Interviewer: The target is an AIG2 family protein from Desulfovibrio: MSSPFRLFVYGTLKQGGEYHDRFCSDAVAVIPCLVQGRIFERPEGYPTLFVPPGIILAHGTADREADAARCNDPVPPHLSPQSYLEACPPWGHVFGQLMLFRKALPHMERLDALEDFFPGKPSMYERVLVPVWSQGQLLASWTYVSPHSHRFESDCRT

The starting nanobody, numbered sequentially along its chain, is: QVQLVESGGGLVQAGGSLRLSCAASGSVFNILIVGWYRQAPGKERELVAAIVLEPDTFYADSVKGRFTISRDNAKNTVYLQMNSLKPEDTAVYYCNFKLRRVSGGDSYTENYWGKGTPVTVSS

Predicted structure:
């Protein structure tokens, strides 16, 4: 029995985006939301999300069912919904969509393949669990980010 | 490049009402979040109310049901209607606009703050 999971999307997987219908059509909910972070868009047109390292709750693994269950993890109390709207420079907020899937398999495997995320190996993008602000609360949700977020000089941890 | 001017603060008796306004001028486009913050003497600044995505709003628990945030996009103005005011609402109130900017492929947030408008609620 496959666990449900949440996915934050900010690029081609968004509703109306190029890959949404191919990879996200089974989403049972699509909700506007935001995450702390920064977008860099290459001239080739692929947006890349960077997040403050201090908001990463977990890193993706090969055990995608266990990963999906991590969406039920409480967000740490130092990351209150009120304080999350205050990003420490150079970080800001990235608007996107929160998608709910009823089953991790096969959807998470397909998404990992699309994003070139290879658990335990060097990857183009990393799958990380982060708090996502939606409707006045923070929800733990998976997303795909640059493995190079450490290149930004500040971390808004307290 | 963006200037924020708050108005509508002042002295009011407990139970009274005030309406704060924040007019934004300059390069005011690509608005992500607009909000009101307050800071009482010796306290940290706190978020009071915000419009994130309409109709998505946020209110601090201490003001829910008493304060209402709204905005007039044609005038680039945000309002805070404050009803049933209490002495603990005494603070300097600041408006904040968070704007999305893009430069050289980089998408980032610019924060603009007003200078604040004092509100004093007498007992």
């Amino acid at each position: 029995m496959s666990s449900p999971f949440r996915l934050f999307v900010y690029g081609t997987l968004k509703q109306g985006g190029e890959y949404h219908d191919r990879f996200c059509s089974d989403a049972v909910a699509v909700i506007p939301c935001l995450v702390q972070g920064r977008i860099f868009e290459r001239p080739e047109g692929y947006p890349t999300l960077f997040v403050p390292p201090g908001i990463i709750l977990a890193h993706g693994t090969a055990d995608r069912e266990a990963d999906a269950a991590r969406c039920n993890d409480p967000v740490p109390p130092h990351l209150s919904p009120q304080s999350y709207l205050e990003a420490c420079p150079p970080w800001g907020h990235v608007f996107g969509q929160l998608m709910l899937f009823r089953k991790a398999l096969p959807h998470m495997e397909r998404l990992d393949a699309l994003e070139d995320f290879f658990p335990g190996k060097p990857s183009m993008y990393e799958r990380v669990l982060v708090p996502v602000w939606s409707q006045g609360q923070l929800l733990a949700s998976w997303t795909y980010v640059s493995p190079h977020s450490h290149r930004f000089e500040s971390d808004c941890r307290t | 490049q963006v200037q924020l001017v708050e108005s509508g603060g002042g002295l009011v008796q407990a139970g009274g009402s005030l309406r704060l306004s924040c007019a934004a001028s300059g390069s005011v486009f690509n608005i992500l979040i607009v909000g009101w913050y307050r800071q009482a003497p010796g306290k940290e600044r706190e978020l009071v109310a915000a419009i994130v995505l309409e109709p998505d709003t946020f209110y601090a628990d201490s003001v829910k049901g008493r304060f209402t945030i709204s905005r007039d996009n044609a005038k680039n103005t945000v309002y805070l209607q404050m009803n049933s005011l209490k002495p603990e609402d005494t603070a300097v109130y600041y408006c904040n606009f968070k704007l999305r900017r893009v430069s050289g492929g980089d998408s980032y947030t610019e924060n603009y703050w007003g200078k604040g408008t004092p509100v004093t609620v007498s007992s």

Designer: Every structure and effect on binding here is a model's prediction, not a measurement.

Interviewer: The first trial mutates the binder's CDR2: V to K at position 52 and F to N at position 58. V52 rests on target L34, L85 and W133, and F58 on target Q82 and W133. Would this hurt binding?

Designer: Yes, it's predicted to hurt badly, and no reliable pose emerges. Polar side chains probably suit this hydrophobic patch poorly.

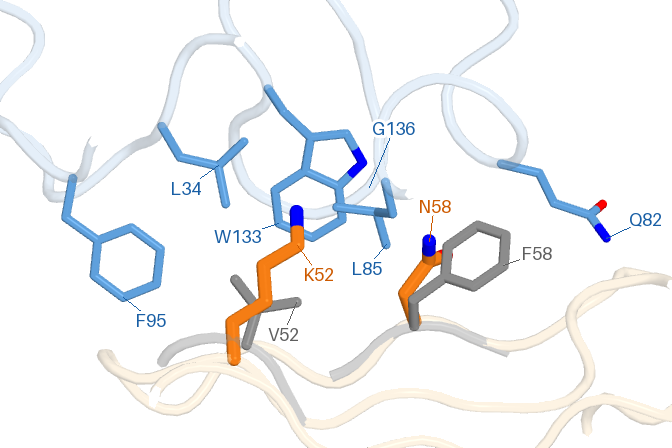
V to K at position 52 and F to N at position 58, overlaid on the earlier pose near target L34, L85 and W133, with old side chains gray, new ones orange and target residues blue. The close-ups each come from a single predicted structure, whose polar contacts are dashed; only those that persist from model to model count as bonds in the text.

Interviewer: With the starting design still the reference, take F to P at position 58 and T to G at position 109, where CDR3 grazes target G92 and H93. Does that sacrifice strength?

Designer: Yes, predicted strength falls sharply, leaving the placement uncertain. Proline removes the aromatic ring and glycine may loosen CDR3.

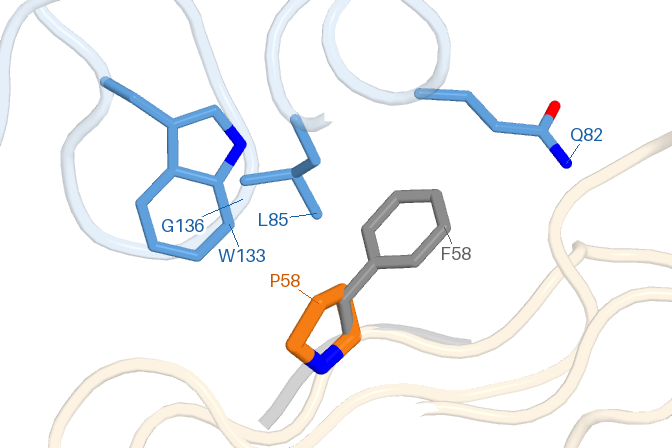
F to P at position 58, near target Q82, L85 and W133.

Interviewer: Next come I to V at position 33, against target H93, and Y to L at position 108, brushing target R38. Say whether they raise binding.

Designer: They don't; predicted binding drops steeply. Both side chains shrink, but without a trustworthy pose the cause is unclear.

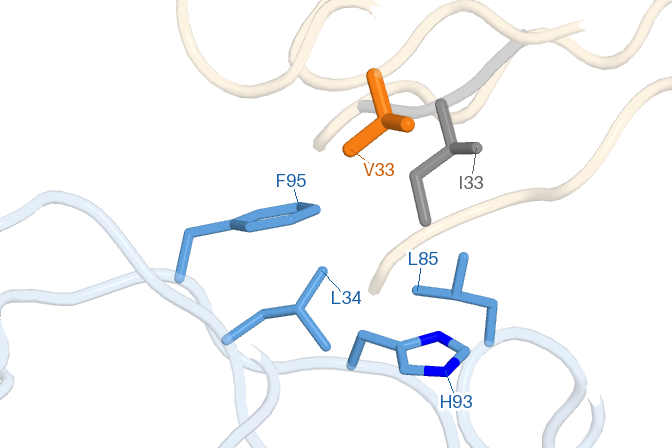
I to V at position 33, near target L34, L85 and H93.

Interviewer: If the binder carried V to W at position 52 and D to E at position 106, whose aspartate forms a salt bridge with target R38, would binding get stronger?

Designer: No, it's expected to weaken greatly, with no dependable pose. Tryptophan may crowd the space valine fills, and glutamate keeps the charge but changes its reach.

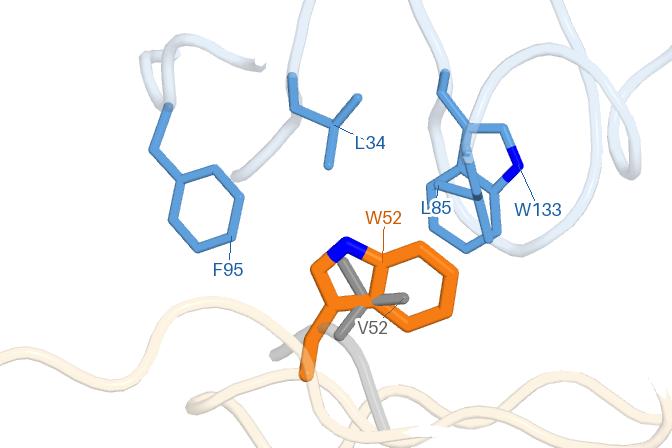
V to W at position 52, overlaid on the earlier pose near target L34, L85 and W133.

Interviewer: How do F to V at position 58 and S to P at position 107 alter the interaction? Binder S107 lies against target I39, and their backbones hydrogen-bond.

Designer: The predicted interaction is greatly diminished and its geometry unresolved. Proline cannot donate a backbone hydrogen bond, and valine covers less surface than phenylalanine.

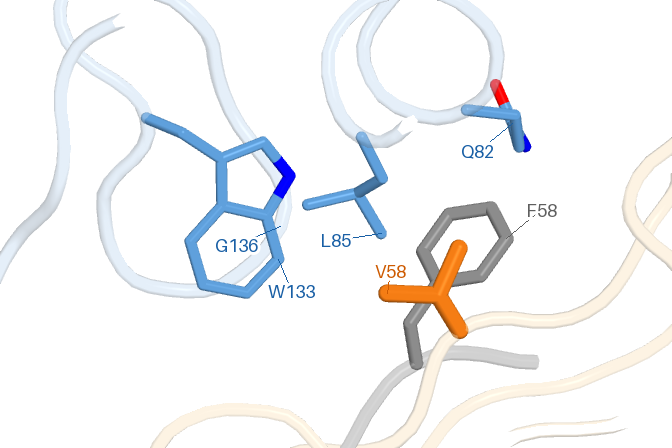
F to V at position 58, near target Q82, L85 and W133.

Interviewer: Would F to V at position 58 hurt if paired instead with S to L at position 107?

Designer: Yes, severely, the model says, again without a firm pose. Leucine keeps the backbone donor, so suspicion shifts to the missing ring or to bulk at 107.

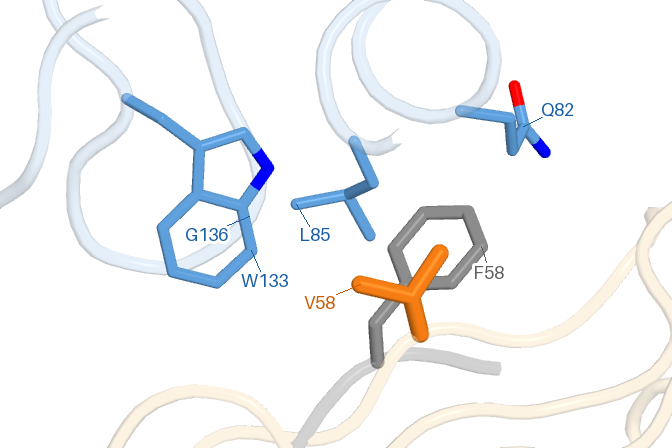
F to V at position 58, beside target Q82, L85 and W133.

Interviewer: Do I to L at position 33 and D to V at position 106 sacrifice strength?

Designer: Yes, a large loss is predicted, and the docking is uncertain. Valine cannot pair with target R38, though the reshaped side chain at 33 could also matter.

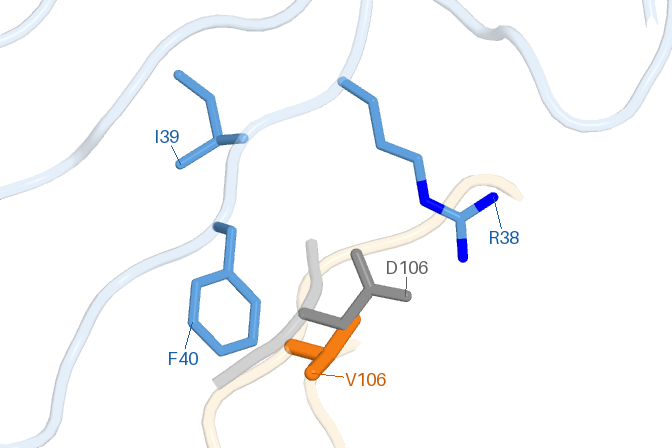
D to V at position 106, overlaid on the earlier pose near target R38, I39 and F40.

Interviewer: Say whether V to H at position 52 with F to K at position 58 raises binding.

Designer: It doesn't; computed binding is far lower, with no settled pose. Again, polar groups probably fit poorly beside target W133.

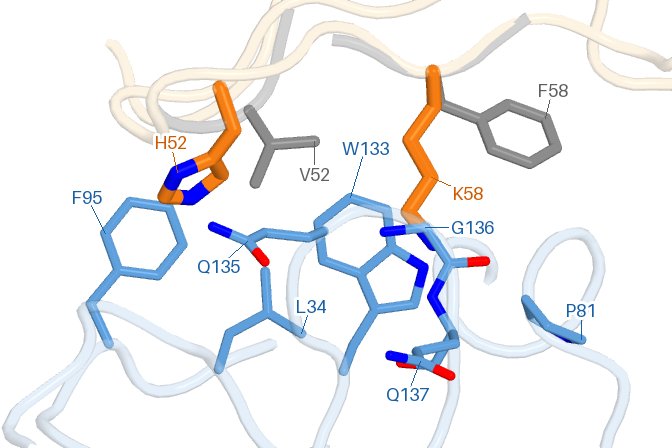
V to H at position 52 and F to K at position 58, overlaid on the earlier pose near target L34, P81 and W133.

Interviewer: Binder D56 touches target W133 and Q135, hydrogen-bonding to the latter's backbone. Would D to Y at position 56, with T to I at position 109, strengthen binding?

Designer: No, it's predicted to weaken, plainly though less drastically. The pose is unreliable, but tyrosine may be too bulky to keep that bond.

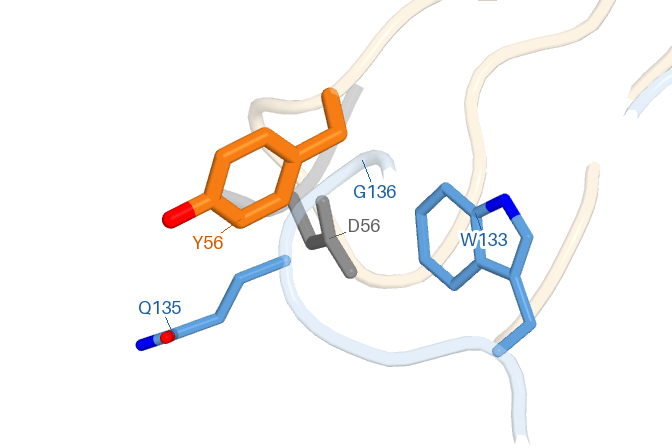
D to Y at position 56, near target W133, Q135 and G136.

Interviewer: What do F to P at position 58 and S to Y at position 107 do to the interaction?

Designer: It's heavily diminished in the prediction, with no credible pose. Losing F58 is a recurring suspect, although it never changes alone.

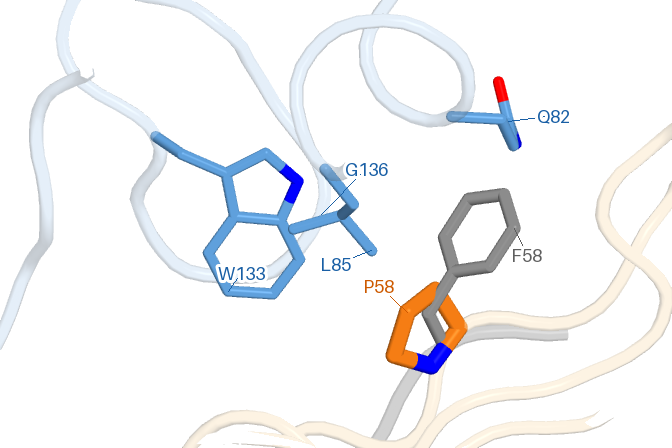
F to P at position 58, beside target Q82, L85 and W133.

Interviewer: Now take L to F at position 53 and K to Q at position 98. Binder L53 contacts target P32 and F95, and binder K98 leans on target H93. Would these hurt?

Designer: No, they should help, according to the model, and this becomes the reference. F53 adds target C33, L34 and W133, while Q98 hydrogen-bonds to target H93 and the L85 backbone. Binder Y37 gains a bond to the target's A87 backbone, though binder D56 loses its own. Broader packing or the amide's bonds could explain the gain.

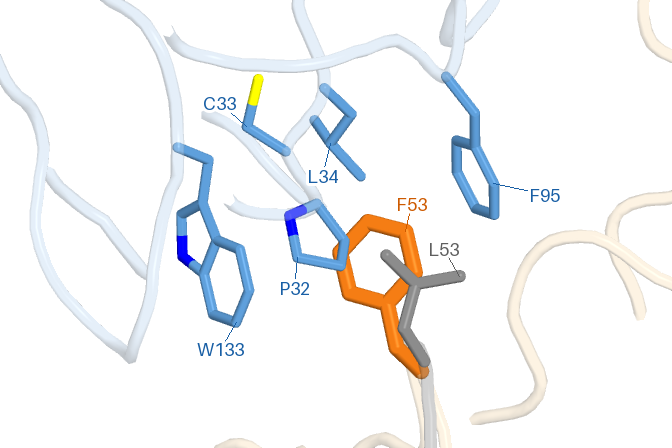
L to F at position 53, near target P32, C33, L34, F95 and W133.

Interviewer: From there, does I to A at position 33, with F to L at position 53, sacrifice strength?

Designer: Yes, predicted strength plunges and the pose becomes uncertain. The starting design docks with L53, so I suspect alanine, which may leave a gap by target H93.

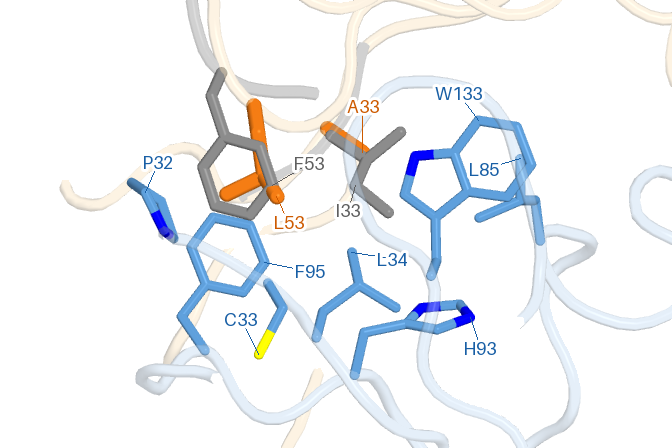
I to A at position 33 and F to L at position 53, near target L34, H93 and F95.

Interviewer: In this reference, D56 only skims target W133 and Q135, while F58 covers target P81, Q82, L85 and W133. Say whether D to H at position 56 with F to T at position 58 raises binding.

Designer: It doesn't; the model has it much lower. H56 settles against target W133 and Q135, but T58 merely grazes target L85. The lost aromatic packing probably outweighs the gain.

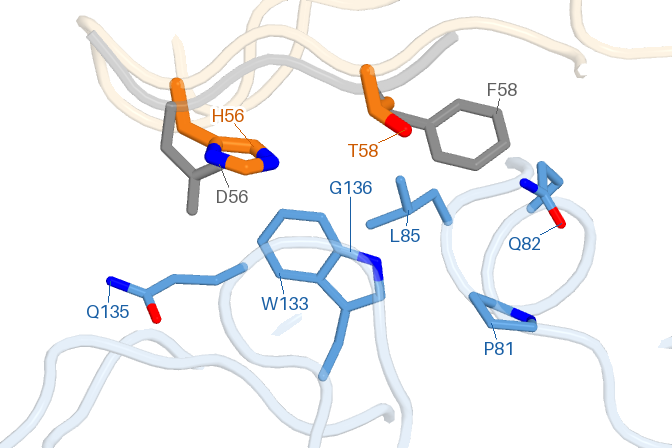
D to H at position 56 and F to T at position 58, near target L85, W133 and Q135.

Interviewer: Binder P55 has no lasting target contact. With P to T at position 55 and D to E at position 56, would binding get stronger?

Designer: Yes, it's predicted to, and both carry into the new reference. E56 lies against target W133 and restores the bond to the Q135 backbone, plausibly through its longer reach. T55 makes no steady contact but might relax the loop.

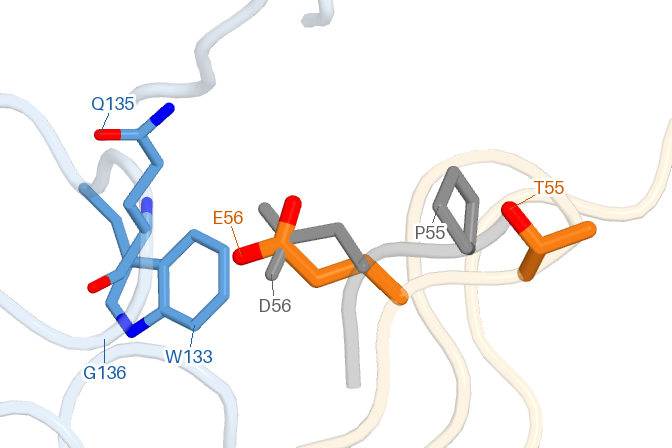
P to T at position 55 and D to E at position 56, near target W133 and Q135.

Interviewer: How does F to L at position 53 alter the interaction when joined by R to Q at position 100, a residue without steady contact?

Designer: The predicted interaction is enhanced, making this the reference. L53 keeps target C33, L34 and F95, and Q100 brushes F95. Binder I33 gains target L34 and L85, and binder L32 moves from target F95 to H93. The salt bridge to target R38 and binder G105's backbone bond to target E41 disappear. Repacking may explain the gain; either way, the ring at 53 looks dispensable.

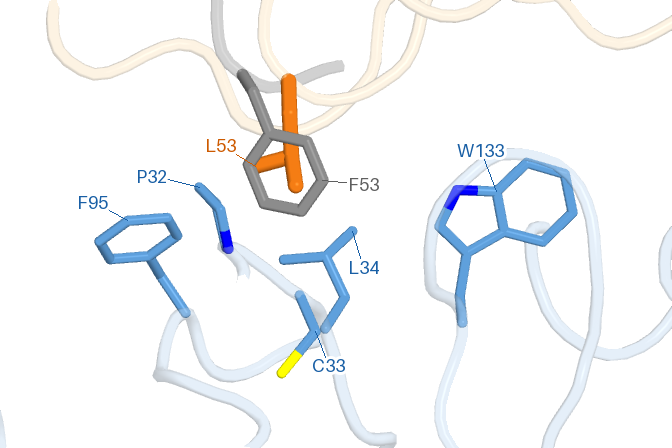
F to L at position 53, near target C33, L34 and F95.

Interviewer: Would L to P at position 32 and D to K at position 106 hurt? Binder L32 touches target H93, while D106 now contacts target F40 and hydrogen-bonds to the E41 backbone.

Designer: Yes, they're predicted to hurt considerably. P32 shifts to target F95, and K106 keeps target F40 but loses the bond. Other hydrogen bonds come and go. Proline may distort CDR1, or lysine may be repelled by target R38.

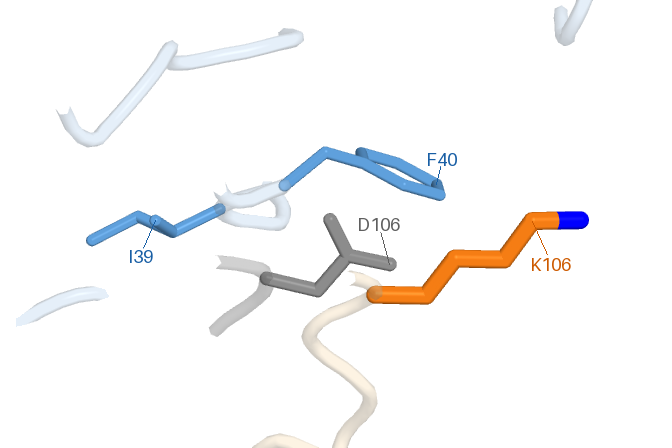
D to K at position 106, with the old binder overlaid on the new pose, near target I39 and F40.

Interviewer: Do I to V at position 31 and S to R at position 103 sacrifice strength? Neither residue steadily touches the target.

Designer: No, predicted strength is about the same, probably because the replacements make no steady contact either. The reference stays.

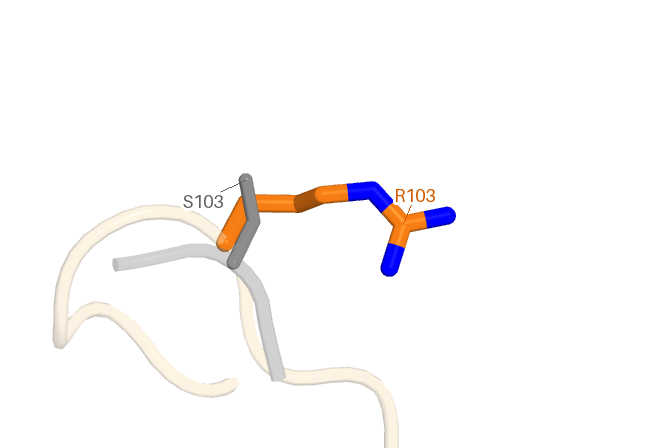
S to R at position 103, with no target residue close enough to show.

Interviewer: Which design is best overall?

Designer: That reference, with T55, E56, Q98 and Q100. It's predicted to bind far better than the start, with a confidently modelled interface: QVQLVESGGGLVQAGGSLRLSCAASGSVFNILIVGWYRQAPGKERELVAAIVLETETFYADSVKGRFTISRDNAKNTVYLQMNSLKPEDTAVYYCNFQLQRVSGGDSYTENYWGKGTPVTVSS

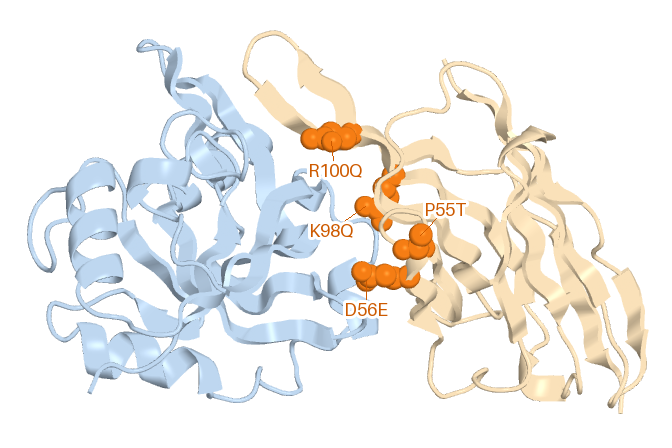
The final complex, with the target pale blue, the binder pale orange and side chains that differ from the start as orange spheres.

Interviewer: What does this target want from a binder?

Designer: The predictions favor hydrophobic cover over target L34, L85, F95 and W133, from binder I33, a compact V52, L53 and an aromatic F58. Around it, they favor hydrogen bonds: binder E56 to target W133 and Q135, binder Q98 to target L85 and H93, and framework Y37, E46 and L47 to the target's Q82 to A87 stretch. In CDR3, they favor aspartate at 106 and a small serine at 107, pairing backbones with target I39.

They disfavor losing the ring at 58, polar or bulky residues at 52, reshaping 33, proline at 32 or 107, and lysine at 106. Since every mutation comes with a partner, these preferences remain inferences.